# Antibody recognition of a gamma-glutamylcyclotransferase family protein

The target is a gamma-glutamylcyclotransferase family protein.

Target sequence: MHHVFVYGTLRKEQTNAHYMQSAICIADKAWTYGKLFDTNEGYPAMTYSSEEKVYGEVYEVNDDILSKLDELEEYTGNAETDLYDRITQTVYVADREIEAYVYLAQDKNMLKKVIISGDWLKYQQGK

Starting antibody Fv, with heavy (HC) and light (LC) chains each numbered sequentially: VH: EVQLVESGGGLVQPGGSLRLSCAASGFERNFGIYSWVRQAPGKGPEWVANIMGLSSFTHYVDSVKGRFTISRDNAKNSLYLQMNSLRAEDTAVYYCARIRRKSSYFAYWGQGTLVTVSS VL: DIQMTQSPSSLSASVGDRVTVTCRASEFINNNLNWYQQKPGKAPKVLIYAADTLASGVPSRFSGSGSGTDFTLTISSLQPEDFATYYCQQYFLGKITFGQGTKLEIK

In silico complex, binder last:
């Protein structure tokens, strides 16, 4: 079993939430250090930042679900061809910390517009 | 150059079966969501099914569940739709289409292949 | 299932006119709404995605707006090649639905 932090289309009631249908949501309000961007293709991407926050959810997933997420994010472990990189990062949930996988932008060309709030859901509501 | 080319359409009786094929070329990776979208004469498009290119994760519109099966053969870069227990309302042009990455839109379409279900 | 209702079903307009087509979802879909153009005998072609983002190669006279349940496609100055049928499409929670279409005809 793995922990995965999701901040975009995989979140509850988002376009790709069905990928998480059989996963266990262990935190529905979480954040991690990072900077969030709109890709202008209907989904966000984040980069690491020690000063900014990205808000999301944490799920427990099995190997089968993780492989589907890796495919959706175009992650193989090859930085030359991957769209996102999958890394382990500390995620903060109320009064505790969780080590979770986070998908970071590998292709920097997709970083189009900064999402100042760090929250994809709030950003879409204000569009 | 990216291309999607459908084949296998034709005339079939109600209750019959038909298998559609879609040859894909010019894509750099097998990642993404491959789809069948159909359009009955004089009507708007209707999404039929999706499959992920590597993990084979599938979804179907309710009206075809249990009757249609979407599949892929990555070695042949081919997408298939096996259609069983065909009904008159399945009559349509069937398009092979592909959703770009994590987006929600069909960026690539084939030319379509006509399926007519009629006695 | 989410129903997508387009208005009007058809309209007639002249070259140079400003044209507006609407699409209404039966449920809240945020900005998960795409617009397509389809000409006879051809597959649909994406114009707008994420409600307001212009697809590559699409002329700037096309624009999209709206969020939640109500969406609009606008053509600011109609050209002869714009006479076609227009469809909206949503993709929400793994389900995909198109509107019934709006046919734009020359006056």
């Amino acid at each position: 079993m793995h922990h995965v932090f999701v901040y975009g289309t995989l979140r509850k009631e988002q376009t790709n939430a069905h990928y998480m249908q059989s996963a266990i949501c262990i935190a529905d309000k979480a954040w991690t250090y990072g900077k969030l961007f709109d890709t202008n293709e209907g989904y966000p991407a984040m980069t690491y930042s020690s000063e900014e926050k990205v808000y999301g959810e944490v799920y427990e997933v099995n190997d089968d679900i993780l492989s589907k997420l890796d495919e959706l994010e175009e992650y193989t472990g090859n930085a030359e061809t991957d769209l996102y990189d999958r890394i382990t990062q500390t995620v903060y949930v109320a009064d505790r910390e969780i080590e979770a996988y986070v998908y970071l932008a590998q292709d920097k060309n997709m970083l189009k517009k900064v999402i100042i709030s760090g929250d994809w859901l709030k950003y879409q509501q204000g569009k | 150059e990216v291309q999607l080319v459908e084949s296998g359409g034709g005339l079939v009786q109600p209750g019959g079966s038909l298998r559609l094929s879609c040859a894909a070329s010019g894509f750099e990776r097998n990642f993404g969501i491959y789809s069948w979208v159909r359009q009955a004469p004089g009507k708007g498009p209707e999404w039929v099914a999706n499959i992920m290119g590597l993990s084979s994760f599938t979804h179907y519109v309710d009206s075809v569940k249990g009757r249609f099966t979407i599949s892929r053969d990555n070695a042949k870069n081919s997408l298939y739709l096996q259609m069983n227990s065909l009904r008159a309302e399945d009559t349509a042009v069937y398009y092979c289409a592909r959703i770009r990455r994590k987006s929600s839109y069909f960026a690539y379409w084939g030319q379509g292949t006509l399926v007519t279900v009629s006695s | 299932d989410i129903q997508m209702t387009q208005s009007p079903s058809s309209l007639s307009a002249s070259v140079g006119d400003r044209v507006t087509v609407t699409c209404r979802a039966s449920e809240f879909i945020n900005n998960n709404l795409n617009w397509y153009q389809q000409k006879p005998g051809k597959a649909p072609k994406v114009l707008i995605y994420a409600a307001d983002t212009l697809a590559s190669g699409v002329p700037s006279r096309f624009s999209g707006s709206g969020s939640g349940t109500d969406f609009t496609l606008t053509i600011s100055s109609l050209q002869p090649e714009d006479f076609a049928t227009y469809y909206c499409q949503q993709y929400f929670l793994g389900k995909i639905t198109f509107g019934q279409g709006t046919k734009l005809e020359i006056k």

All structures and binding effects described here come from computation, and none has been measured.

## Trial 1

Serine in place of LC Asn32 is predicted to bind more tightly, and this variant becomes the working design. Asparagine rests against target Thr15, whereas serine hydrogen-bonds to it, suggesting that a short hydroxyl side chain fits this loop better. Elsewhere, HC Ser103 and LC Tyr49 gain hydrogen bonds to target Glu41, while some HC packing is lost.

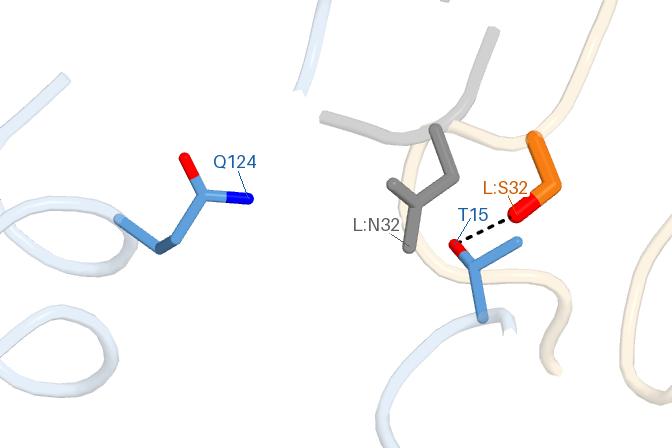
Serine in place of LC Asn32 beside target Thr15 and Gln124, with the old side chain gray, the new one orange and target residues blue. The close-ups each come from a single predicted structure, whose polar contacts are dashed; only those that persist from model to model count as bonds in the text.

## Trial 2

With tyrosine in place of HC Leu54, arginine in place of HC Ser55 and valine in place of LC Asn31, predicted binding is far weaker. In the working design, both HC residues hydrogen-bond to target Glu71 through their backbones. Larger side chains may disrupt that arrangement, but the variant cannot be placed reliably.

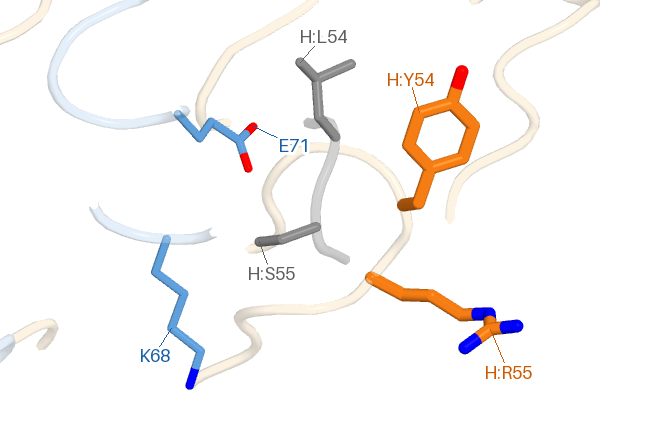
Tyrosine and arginine in place of HC Leu54 and Ser55, overlaid on the earlier pose near target Lys68 and Glu71.

## Trial 3

Arginine, phenylalanine and lysine in place of HC Gly32, Leu54 and Ser55, with isoleucine in place of LC Leu93, rank far worse. The set again alters the loop holding target Glu71, and replaces a leucine that touches target Ala17. A positive charge at HC 55 might be repelled by target Lys68, although no trustworthy pose emerges to support this.

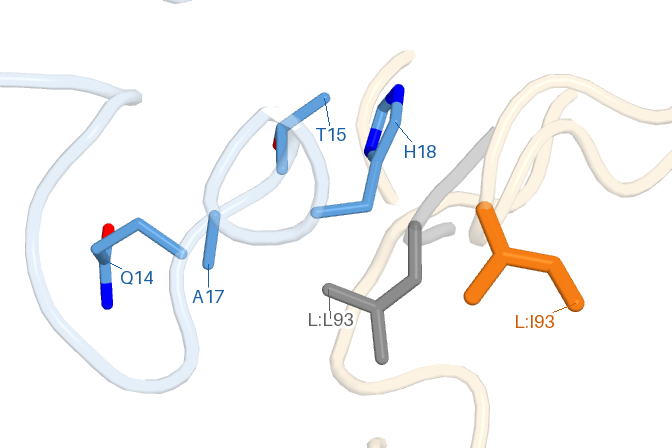
Isoleucine in place of LC Leu93, with target Gln14, Thr15, Ala17 and His18.

## Trial 4

Arginine in place of HC Lys102 is expected to hurt. Lysine lies against target Tyr43 and Leu72 and forms a salt bridge with target Glu73. Arginine keeps these interactions and adds hydrogen bonds to target Thr9 and Tyr84, so the contacts do not explain the decline.

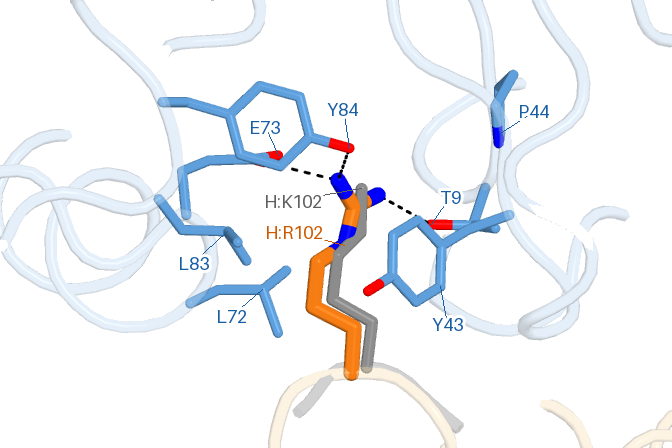
Arginine in place of HC Lys102 among target Thr9, Tyr43, Leu72, Glu73 and Tyr84.

## Trial 5

Arginines in place of HC Gly53 and Lys102, with isoleucine in place of LC Leu93, are strongly disfavored by the calculation. The arginines form salt bridges with target Glu71 and Glu73, respectively. However, HC 53 loses its backbone hydrogen bond to target Glu71, and LC 93 loses its own to target Thr15. Charge pairing apparently fails to compensate.

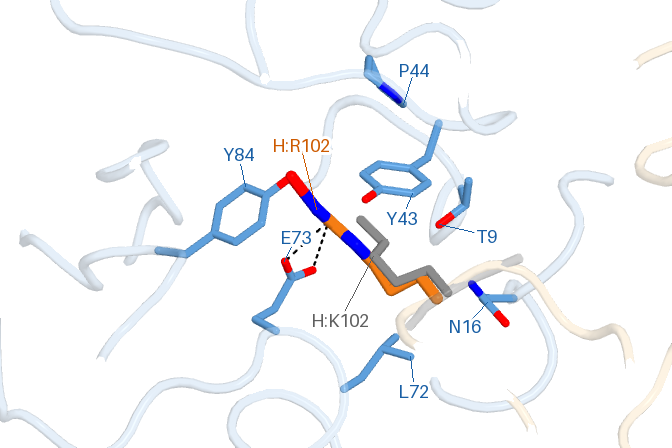
Arginine in place of HC Lys102, with target Asn16, Tyr43, Leu72, Glu73 and Tyr84.

## Trial 6

A variant with arginine and alanine in place of HC Gly53 and Arg101, and glutamines in place of LC Ser32 and Leu93, ranks worse. HC Arg53 pairs with target Glu71, but the backbone bonds from HC 53–55 to that glutamate disappear. So do the salt bridge from HC 101 to target Glu74 and both LC positions' bonds to target Thr15. Any of these losses could contribute.

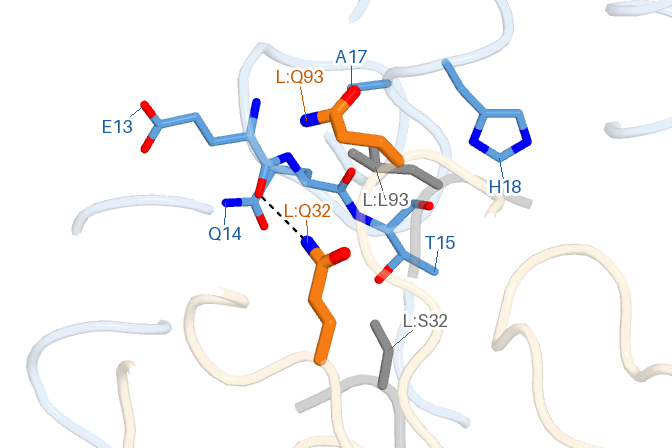
Glutamines in place of LC Ser32 and Leu93, near target Glu13, Thr15, Ala17 and His18.

## Trial 7

Arginine in place of HC Gly53, as the sole substitution, makes predicted binding far weaker. Glycine's backbone bond to target Glu71 is lost, and the pose shifts, with arginine reaching target Glu74, Thr81 and Leu83. The long side chain seems hard to accommodate in this setting, despite its salt bridge to target Glu74.

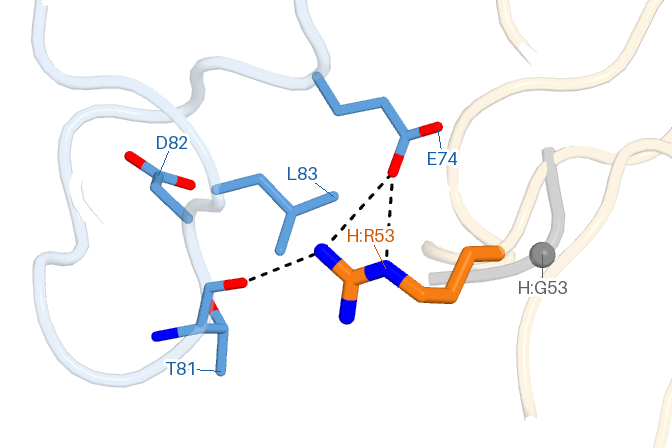
Arginine in place of HC Gly53 near target Glu74, Thr81 and Leu83, with the earlier binder overlaid on the new pose.

## Trial 8

Valine and arginine in place of HC Phe31 and Gly53, with isoleucine in place of LC Thr53, leave predicted binding about the same, and the working design stands. Valine keeps contact with target Glu74 but not Thr76, while isoleucine meets target Glu41. Here HC Arg53 preserves the backbone bond to target Glu71, suggesting that its cost depends on the accompanying residues.

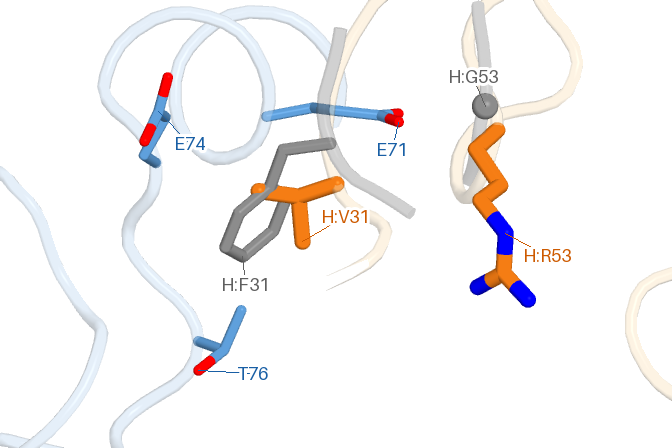
Valine and arginine in place of HC Phe31 and Gly53, with target Glu71, Glu74 and Thr76.

## Trial 9

With valine, threonine and glutamine in place of HC Phe31, Ser55 and Arg101, and arginine in place of LC Lys95, the variant ranks about level and is not kept. Threonine retains serine's bonds to target Glu71 and adds packing against target Ser67 and Lys68. Glutamine trades the salt bridge with target Glu74 for hydrogen bonds to the backbone of target Glu71 and Leu72. LC 95 has no lasting contact either way. Gains and losses may cancel.

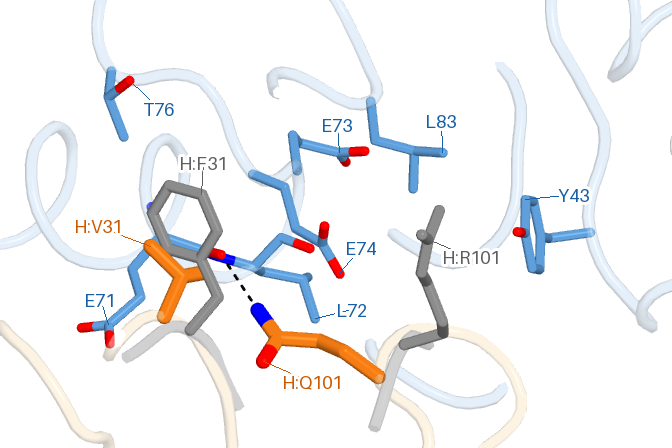
Valine and glutamine in place of HC Phe31 and Arg101, near target Glu71, Leu72, Glu74 and Thr76.

## Trial 10

Serine and valine in place of HC Phe31 and Ser55, with isoleucine in place of LC Thr53, are favored by the calculation and enter the working design. Valine gives up a side-chain hydrogen bond to target Glu71 but keeps the backbone bond and settles against target Ser67 and Lys68. Isoleucine again meets target Glu41. HC Gly32 gains a backbone bond to target Glu71, perhaps because its smaller neighbor leaves room. No single substitution can take the credit.

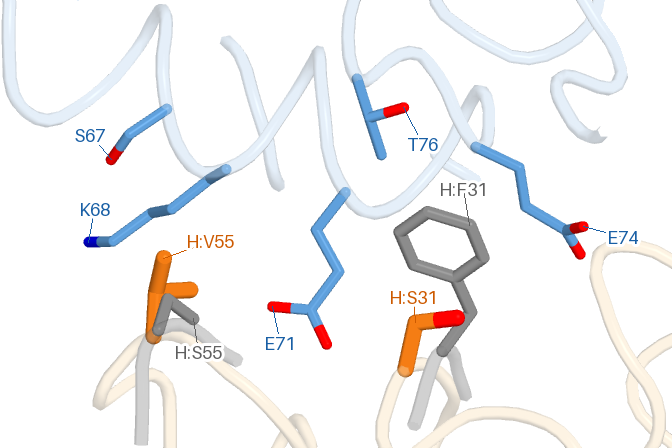
Serine and valine in place of HC Phe31 and Ser55, with target Ser67, Lys68, Glu71 and Glu74.

## Trial 11

Alanine, leucine and asparagine in place of HC Gly32, Arg101 and Ser104, with phenylalanine in place of LC Asn31, are expected to help, and all join the working design. Leucine exchanges the salt bridge with target Glu74 for packing against target Glu71 and Leu72. Asparagine hydrogen-bonds to target Asn16, where serine had no stable partner, and phenylalanine lies against target Gln124 and Lys127. Together these gains appear to outweigh the losses, which include the backbone bond from HC 32.

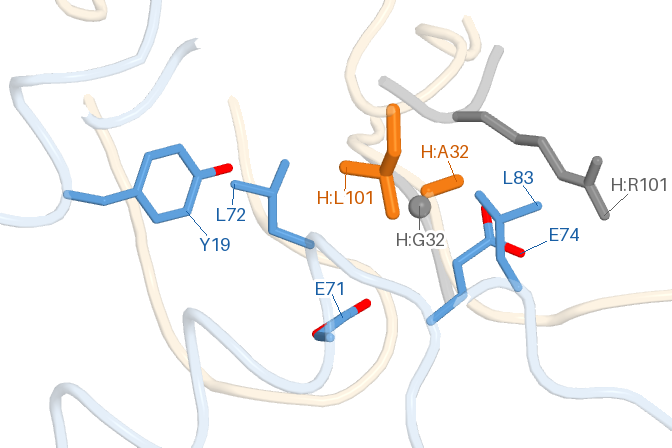
Alanine and leucine in place of HC Gly32 and Arg101, near target Tyr19, Glu71, Leu72 and Glu74.

## Trial 12

A design with arginine, tyrosine and valine in place of HC Val55, Leu101 and Lys102, and asparagine in place of LC Ile53, is predicted to bind far more weakly. Its pose is too uncertain to interpret. All the replaced residues contribute packing in the working design, and valine cannot reproduce lysine's salt bridge to target Glu73, which is one plausible cause.

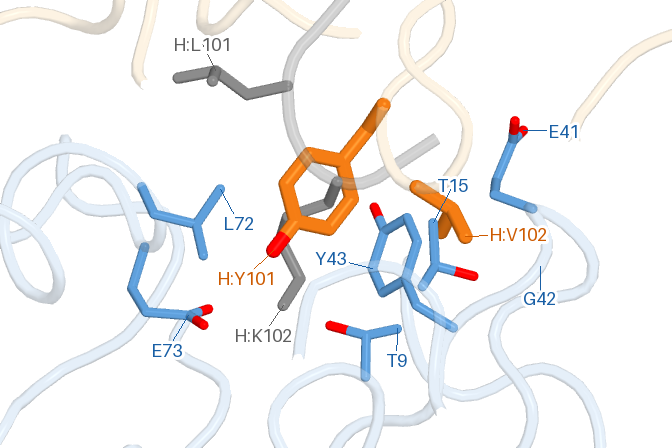
Tyrosine and valine in place of HC Leu101 and Lys102, with target Tyr43, Leu72 and Glu73.

## Trial 13

Alanine and threonine in place of HC Leu101 and Ser103, with arginine and valine in place of LC Asn30 and Ile53, rank far worse. Alanine still touches target Leu72 but no longer Glu71. Threonine loses serine's hydrogen bond to the target Glu41 backbone, and valine loses isoleucine's packing on that residue. Arginine turns from target Gln124 toward Glu13 and Gln14. The penalty may reflect these accumulated losses.

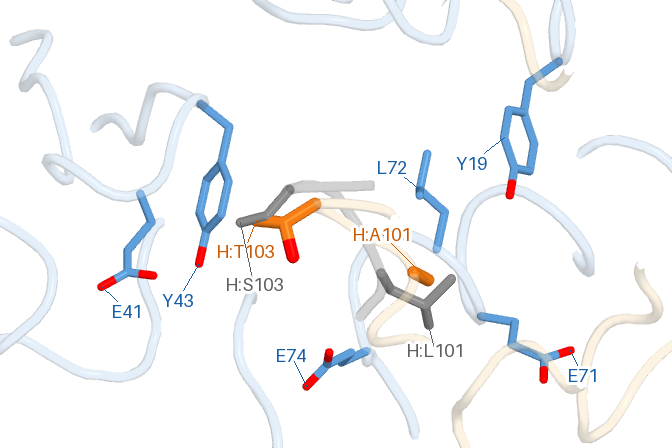
Alanine and threonine in place of HC Leu101 and Ser103, near target Glu41, Tyr43, Glu71 and Leu72.

## Trial 14

Glycine in place of HC Ser56 leaves predicted binding essentially unchanged and is not adopted. Serine only grazes target Lys68, and glycine makes no persistent contact, so this side chain probably contributes little.

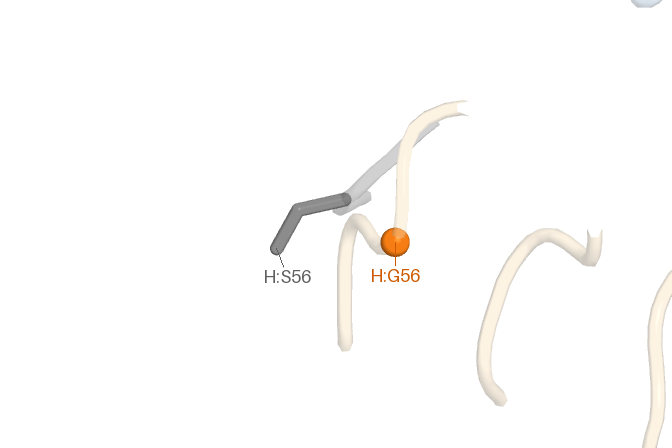
Glycine in place of HC Ser56, with no target residue near enough to draw.

## Trial 15

Valine and arginine in place of HC Ile33 and Leu101, with alanine and asparagine in place of LC Ser32 and Tyr91, are disfavored by the calculation. Arginine recovers the salt bridge to target Glu74 at the expense of leucine's packing, while HC 33 makes little contact in either form. Both LC positions lose hydrogen bonds to target Thr15, a likely part of the cost.

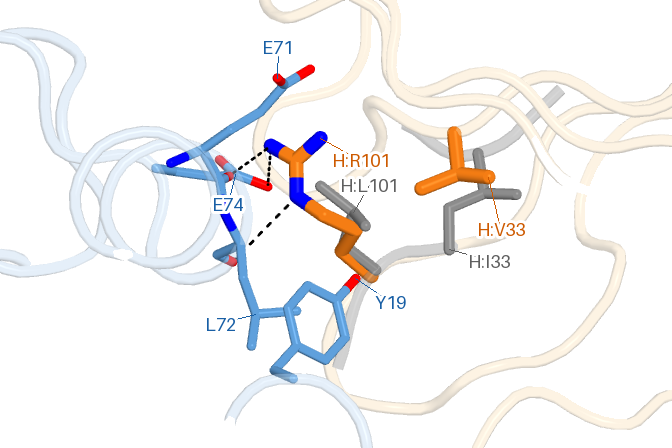
Valine and arginine in place of HC Ile33 and Leu101, with target Tyr19, Glu71, Leu72 and Glu74.

## What the target asks of a binder

The best design carries the substitutions of trials 1, 10 and 11. It ranks far better than the start, and its interface is modelled with confidence.

Final sequence: VH: EVQLVESGGGLVQPGGSLRLSCAASGFERNSAIYSWVRQAPGKGPEWVANIMGLVSFTHYVDSVKGRFTISRDNAKNSLYLQMNSLRAEDTAVYYCARIRLKSNYFAYWGQGTLVTVSS VL: DIQMTQSPSSLSASVGDRVTVTCRASEFINFSLNWYQQKPGKAPKVLIYAADILASGVPSRFSGSGSGTDFTLTISSLQPEDFATYYCQQYFLGKITFGQGTKLEIK

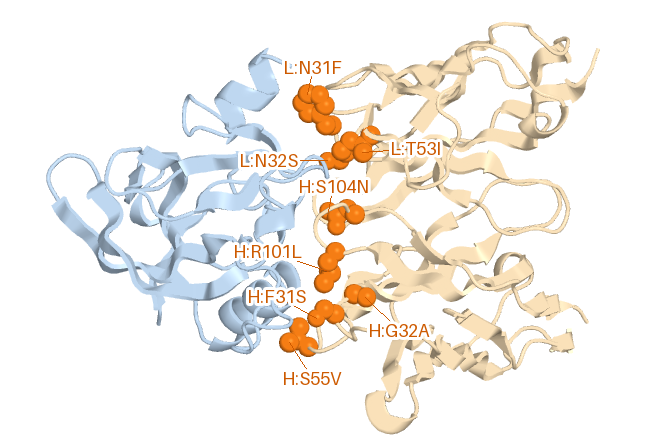
The final complex, with the target pale blue, the binder pale orange and side chains that differ from the start as orange spheres.

The predictions favor a binder that holds target Glu71 with the backbone of HC 53–55. Glycine at HC 53, leucine at HC 54 and a compact residue such as valine at HC 55 suit this arrangement. At HC 102, lysine is preferred to arginine for pairing with target Glu73 beside target Tyr43, Leu72 and Tyr84. Target Thr15 is best served by hydrogen bonds from LC Ser32 and the backbones of LC Tyr91 and Leu93, while HC Ser103 and LC Tyr49 hold target Glu41.

Other preferences emerge only in combination: a small residue at HC 31, asparagine at HC 104, and nonpolar packing from HC Leu101, LC Phe31 and LC Ile53.

The calculation disfavors combinations that put long, positive side chains at HC 55, shrink HC 101 to alanine or give up the bonds to target Thr15. Arginine at HC 53 is tolerated in only one setting. Although this site is rich in glutamates, an added salt bridge does not ensure stronger predicted binding, and preserving backbone hydrogen bonds and close fit appears the safer course.